The target was the U-box domain of U-box domain-containing protein 62 from Arabidopsis thaliana.

Target sequence: SLRTILSDPTTGSLMADAMILPCGHTFGAGGIEQVKQMKACCTCSQPVSEDSITPNLTLRVAVQAFCREENSQ

Starting nanobody, numbered sequentially along the chain: QVQLQESGGGLVQPGGSLRLSCAASGFTLEDYNMSWVRQAPGEGREWVSRINAKNGETYYADSVKGRFTIARDNVKNTLYLLMDSLKSDDTAVYYCARNAVLDDYGRFEIYWGQGTQVTVSS

This is the structural model for those sequences.
């Protein structure tokens, strides 16, 4: 579902604060906390440095639009 | 079919302890990354702890580090969360989760239990 795609795969929460890794996987706050402790992607285990974690601005906008559509129904 | 069933929640006083259990069926616990996630009233879900598949390395959110312990019993196929030094901020429904795995179609599926309520009140 669209909600699933927009949700942190480690917590199930919508990723209003989405961050993307060099491997292409995106997480919210809970997933990123894990990535920082593990120094690796929660999904594919590729090593990750903290400096390489950047905002996924497009996904953040998509989450906002999703929330507006759910609230208008 | 994958099923997760949490138990062991309850009402405790600050400083108290609880042990949560999560019985898993339909898959071998050791083969998957497993997590505890909690949700307080009116808030989003917050990651609590993770144990990695196979090697069993454990990780904890800063808010619970030093107070909570995640463990698994591969014989009973059961995941545990041992909670010590409980605070009012720990009040939440606690969910056991099998972390999402990328399938051949690029989809992630996370499996949840029903949750167990932990209430810490003075």
């Amino acid at each position: 579902s669209l909600r699933t795609i927009l949700s942190d795969p480690t917590t199930g929460s919508l990723m209003a604060d989405a961050m993307i890794l060099p491997c292409g996987h995106t997480f919210g706050a809970g997933g990123i906390e894990q990535v920082k402790q593990m120094k690796a992607c929660c999904t594919c285990s590729q090593p990750v440095s903290e400096d390489s974690i950047t905002p996924n601005l497009t996904l953040r906008v998509a989450v906002q639009a999703f929330c507006r559509e759910e609230n208008s129904q | 079919q994958v099923q997760l069933q949490e138990s062991g929640g309850g009402l405790v006083q600050p400083g108290g302890s609880l042990r949560l259990s999560c019985a898993a069926s339909g898959f071998t616990l050791e083969d998957y990354n497993m997590s505890w996630v909690r949700q307080a009233p009116g808030e989003g879900r917050e990651w609590v702890s993770r144990i990695n598949a196979k090697n069993g390395e454990t990780y904890y959110a800063d808010s619970v580090k030093g107070r909570f312990t995640i463990a698994r019993d591969n014989v009973k196929n059961t995941l545990y969360l041992l909670m010590d030094s409980l605070k009012s901020d720990d009040t939440a429904v606690y969910y056991c989760a099998r972390n999402a795995v990328l399938d051949d179609y690029g989809r992630f599926e996370i499996y949840w239990g029903q949750g167990t309520q932990v209430t810490v009140s003075s």

All structures and changes in binding described here were predicted, not measured.

With D31→F/A100→R, the binder was predicted to hold the target far less tightly. D31 in CDR1 had made no lasting contact, while A100 in CDR3 had rested against target P9. The variant could not be placed reliably on the target, so neither substitution could be singled out, and the starting design remained the baseline.

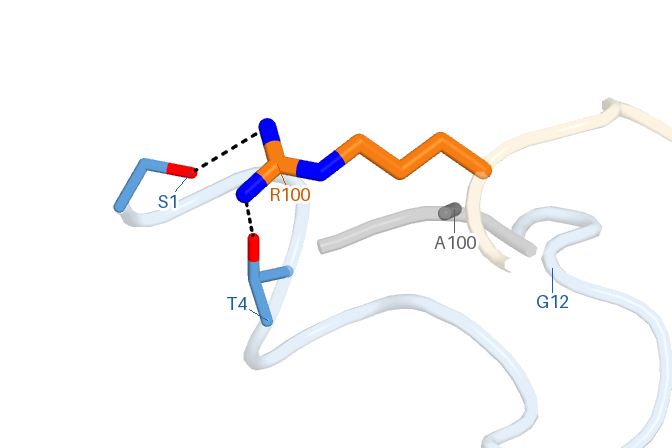
A100→R near target S1, T4 and G12, with the old binder overlaid on the new pose, the old side chain gray, the new one orange and target residues blue. Each close-up shows one of several predicted models, with close polar atoms joined by dashes; some don't hold up in repeat predictions, and the text doesn't count them.

The Y59→Q variant was expected to lose much of its affinity. In CDR2, Y59 had lain against Q37 and M38 on a target helix, and with glutamine no dependable binding mode emerged. The broad aromatic ring probably supplied packing that a flexible, polar side chain could not replace.

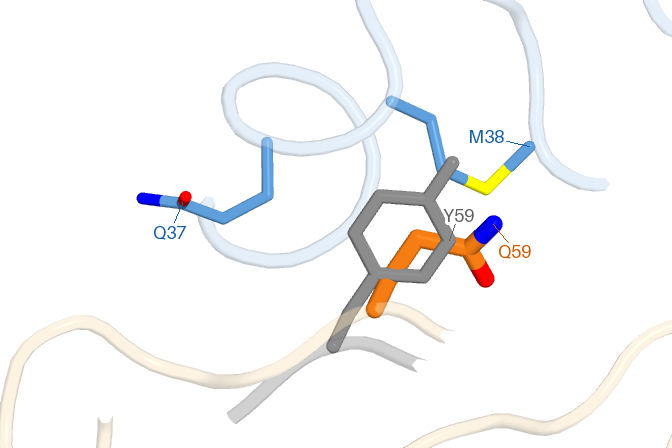
Y59→Q beside target Q37 and M38.

For R50→M/Y59→I, the computed binding outlook was strongly negative. R50 in CDR2 had hydrogen-bonded to target Q34 and the backbone of C42 while touching M38 and C42. Methionine could not donate those bonds, and isoleucine lacked the ring that had covered target Q37 and M38. Either loss might have mattered, but the resulting complex was too uncertain to tell.

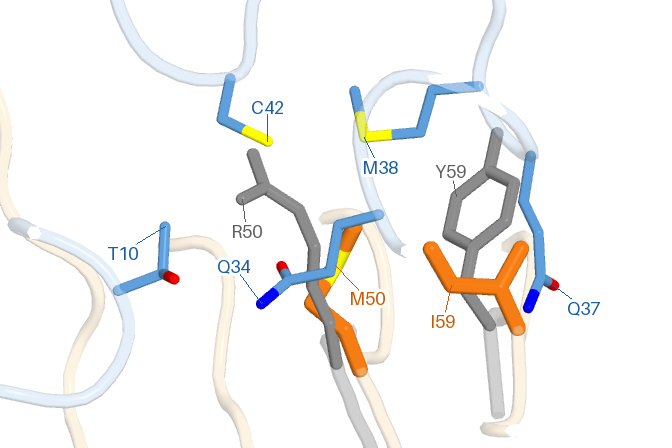
R50→M/Y59→I with target T10, Q34, Q37, M38 and C42.

As a result of N33→V, predicted affinity was neither gained nor lost. The binder's N33, in CDR1, had only grazed target C42, and valine found no steady partner. Binder L102 picked up target T43, while W47 lost target G30, A100 lost target P9, and R50 lost its bond to the target backbone. The position seemed tolerant, but the substitution was not kept.

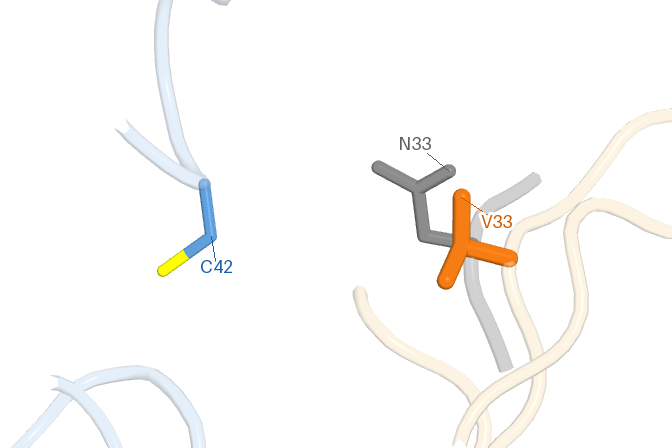
N33→V near target C42.

When D31→Y/V101→I was made, the modelled binder bound about equally well. Position 31 still made no stable contact, whereas the longer I101 in CDR3 reached target P9 and T43, which valine had not. Binder N99 gained hydrogen bonds to the backbone of target P9 and T10, but A100 and I110 lost their packing on that same loop. These changes may have offset one another, and the baseline stood.

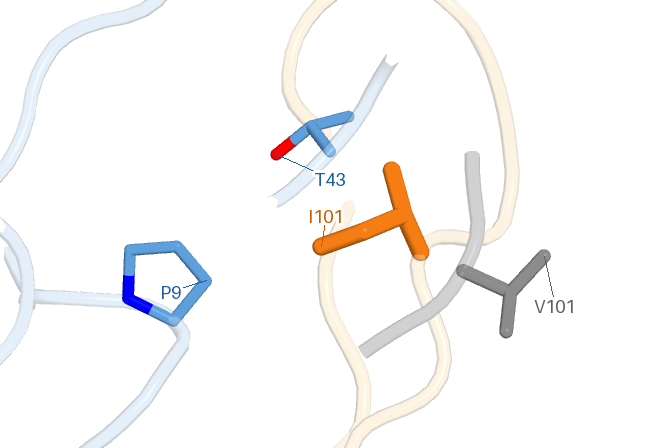
V101→I beside target P9 and T43.

Following R50→W/A100→F, the complex showed severely impaired binding in the prediction. The step removed the arginine that had bonded to target Q34 and C42, and put a bulky ring where alanine had met target P9. Lost hydrogen bonds and crowding were both plausible causes, although there was no trustworthy structure to distinguish them.

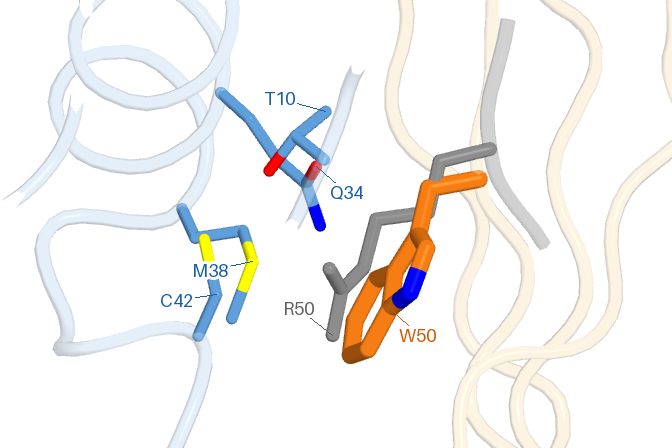
R50→W with target T10, Q34, M38 and C42.

With N33→S/A100→R, the binder was predicted to bind more tightly, and this became the baseline. Neither new side chain held a steady contact, whereas the old ones had brushed target C42 and rested on target P9, respectively. Elsewhere, framework R45 bonded to the backbone of target T11, N99 bonded to that of target P9, and V101 met target T43. R50 gave up its bond to target C42, and I110 left target T10. The benefit therefore seemed indirect, perhaps a reseating against the target loop. The contacts did not explain why R100 had fared so differently alongside F31.

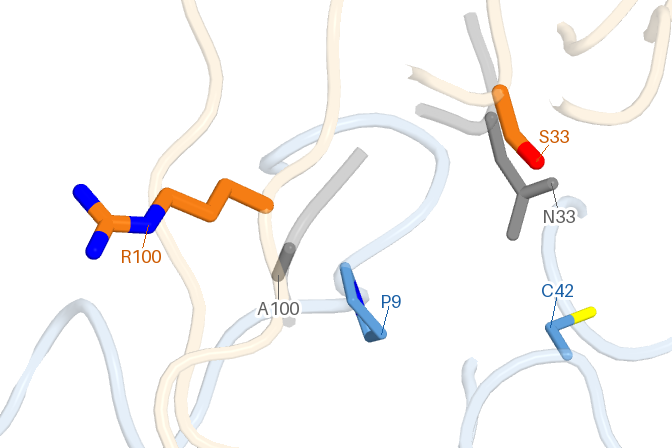
N33→S/A100→R with target P9 and C42.

The N52→M variant was expected to lose affinity and was set aside. In CDR2, N52 had scarcely reached target M38, and methionine settled against it. Although R45 gained a bond to target S13, R50 lost target M38, Y59 lost target Q37, and I110 lost the contact it now had with target P9. The new hydrophobic contact may have come at the expense of more useful packing.

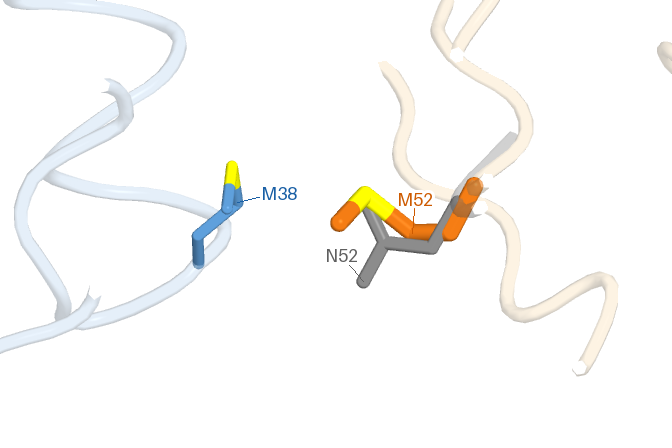
N52→M beside target M38.

The predicted outlook for Y105→S/I110→P was strongly negative. Within CDR3, Y105 had skimmed target H25 and I110 had leaned on target P9. Proline restricts the backbone and removes an amide hydrogen, so it may have distorted the loop. With no credible placement of the variant, however, the loss of the tyrosine could not be ruled out as a cause.

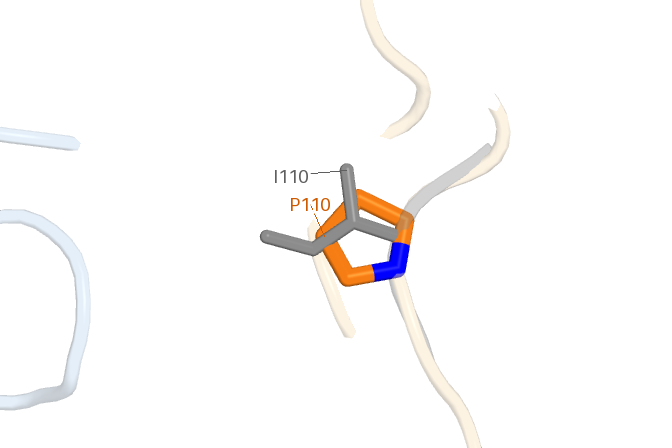
I110→P, with the old binder overlaid on the new pose and no target residue near enough to draw.

As a result of V101→S/I110→L, a large amount of computed affinity was lost. Serine gave up valine's contact with target T43, while leucine spread from target P9 onto T10 and T11. R50 regained target C42 but stopped packing against Q34, R45 traded its bond to target T11 for one to S13, and framework D62 lost its bond to target Q37. Wider contact at position 110 apparently did not compensate, though the two substitutions were not separated.

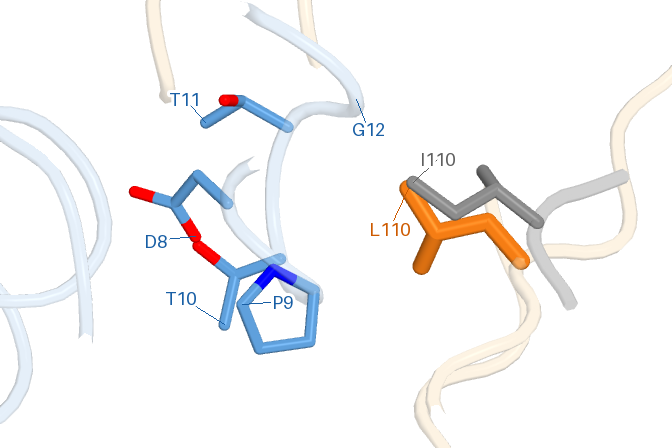
I110→L beside the target loop from D8 to G12.

When N52→V was made, the modelled binder probably bound worse. Valine lacked even asparagine's faint contact with target M38. New hydrogen bonds reached target S13, Q34 and the T10 backbone, yet R50 again parted from target M38 and I110 from target P9. Both hydrophobic replacements thus seemed to disturb packing elsewhere, and N52 stayed.

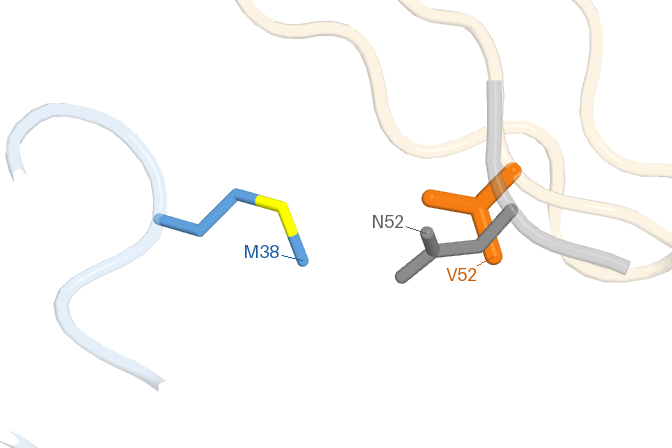
N52→V near target M38.

Following T58→E, the complex showed improved predicted binding, and the substitution joined the baseline. Neither threonine nor glutamate at this CDR2 position touched the target consistently, and the only contact change was that I110 left target P9. The contacts did not explain the gain, although an effect of the added negative charge or of loop conformation was possible.

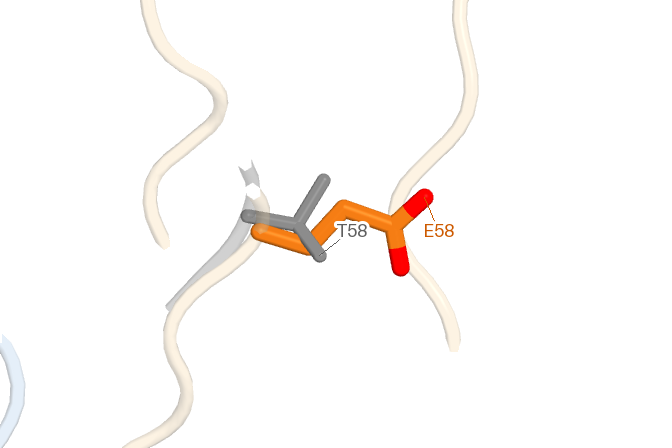
T58→E, with no target residue close enough to draw.

With S33→N/D104→E, the binder was predicted to bind slightly more tightly, and both substitutions were carried forward. The restored asparagine, like the serine, had no steady partner. In CDR3, the backbone hydrogen bond from D104 to target H25 gave way to a glancing contact from E104, while I110 returned to target P9. That exchange did not clearly account for the small gain, but the serine appeared dispensable in this background.

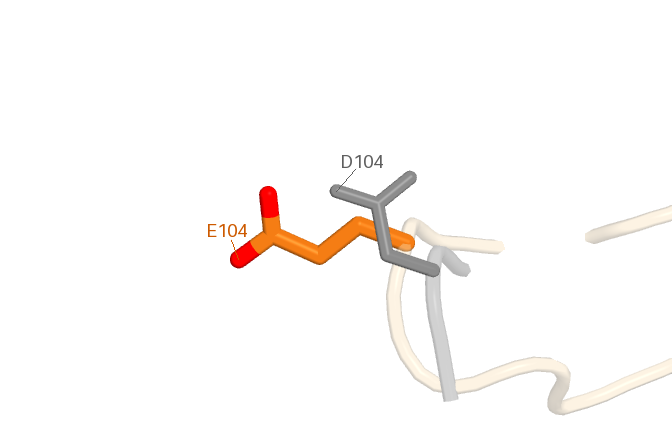
D104→E, with no target residue within drawing range.

The Y105→L/F108→I variant was expected to lose affinity heavily and was dropped. F108 in CDR3 had spanned target T4, S7 and P9, whereas isoleucine reached only P9 and T43. L105 gained a backbone hydrogen bond to target H25, which tyrosine had merely brushed, but N99 lost its bond to target P9. Removal of the aromatic surface at 108 was a plausible cause, though it was not tested alone.

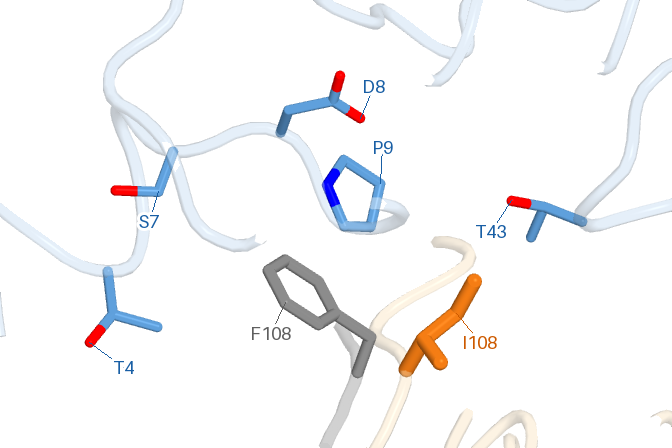
F108→I with target T4, S7, D8, P9 and T43.

The best design carried T58→E/A100→R/D104→E and was predicted to bind far better than the start, with a confidently modelled interface.

Final sequence: QVQLQESGGGLVQPGGSLRLSCAASGFTLEDYNMSWVRQAPGEGREWVSRINAKNGEEYYADSVKGRFTIARDNVKNTLYLLMDSLKSDDTAVYYCARNRVLDEYGRFEIYWGQGTQVTVSS

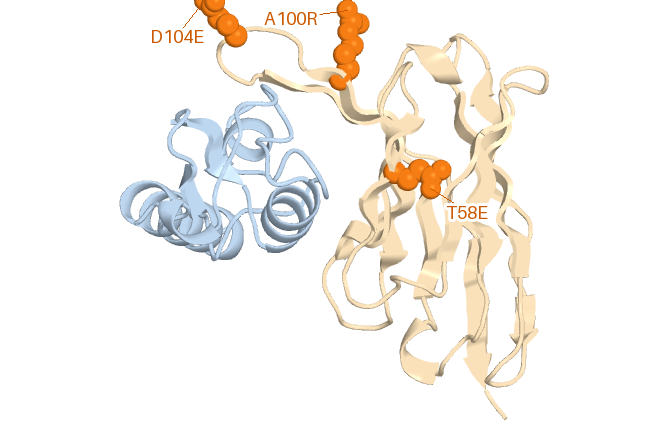
The whole final complex, with the target pale blue, the binder pale orange and side chains that differ from the start as orange spheres.

The predictions favored a binder that held both a helix and a loop of the target. On the helix spanning target G30 to M38, they favored an aromatic side chain at binder position 59 and, on the evidence of paired substitutions, a long hydrogen-bond donor such as R50. Framework W47 and A61 added packing there, and D62 and K65 bonded to target Q37, although none of these four was varied.

Around target P9 to T11 and nearby T43, the favored arrangement used aromatic F108 and W112, branched hydrophobic residues at 101 and 110, and hydrogen bonds from R45 and N99 to the target backbone. The retained substitutions were all charged residues with little or no direct contact, and only E58 was shown to help the prediction by itself.

The predictions argued against hydrophobic replacements for N52, glutamine at 59, and combinations that removed R50 or F108 or altered I110. They favored preserving the existing packing and hydrogen bonds while varying the positions around them.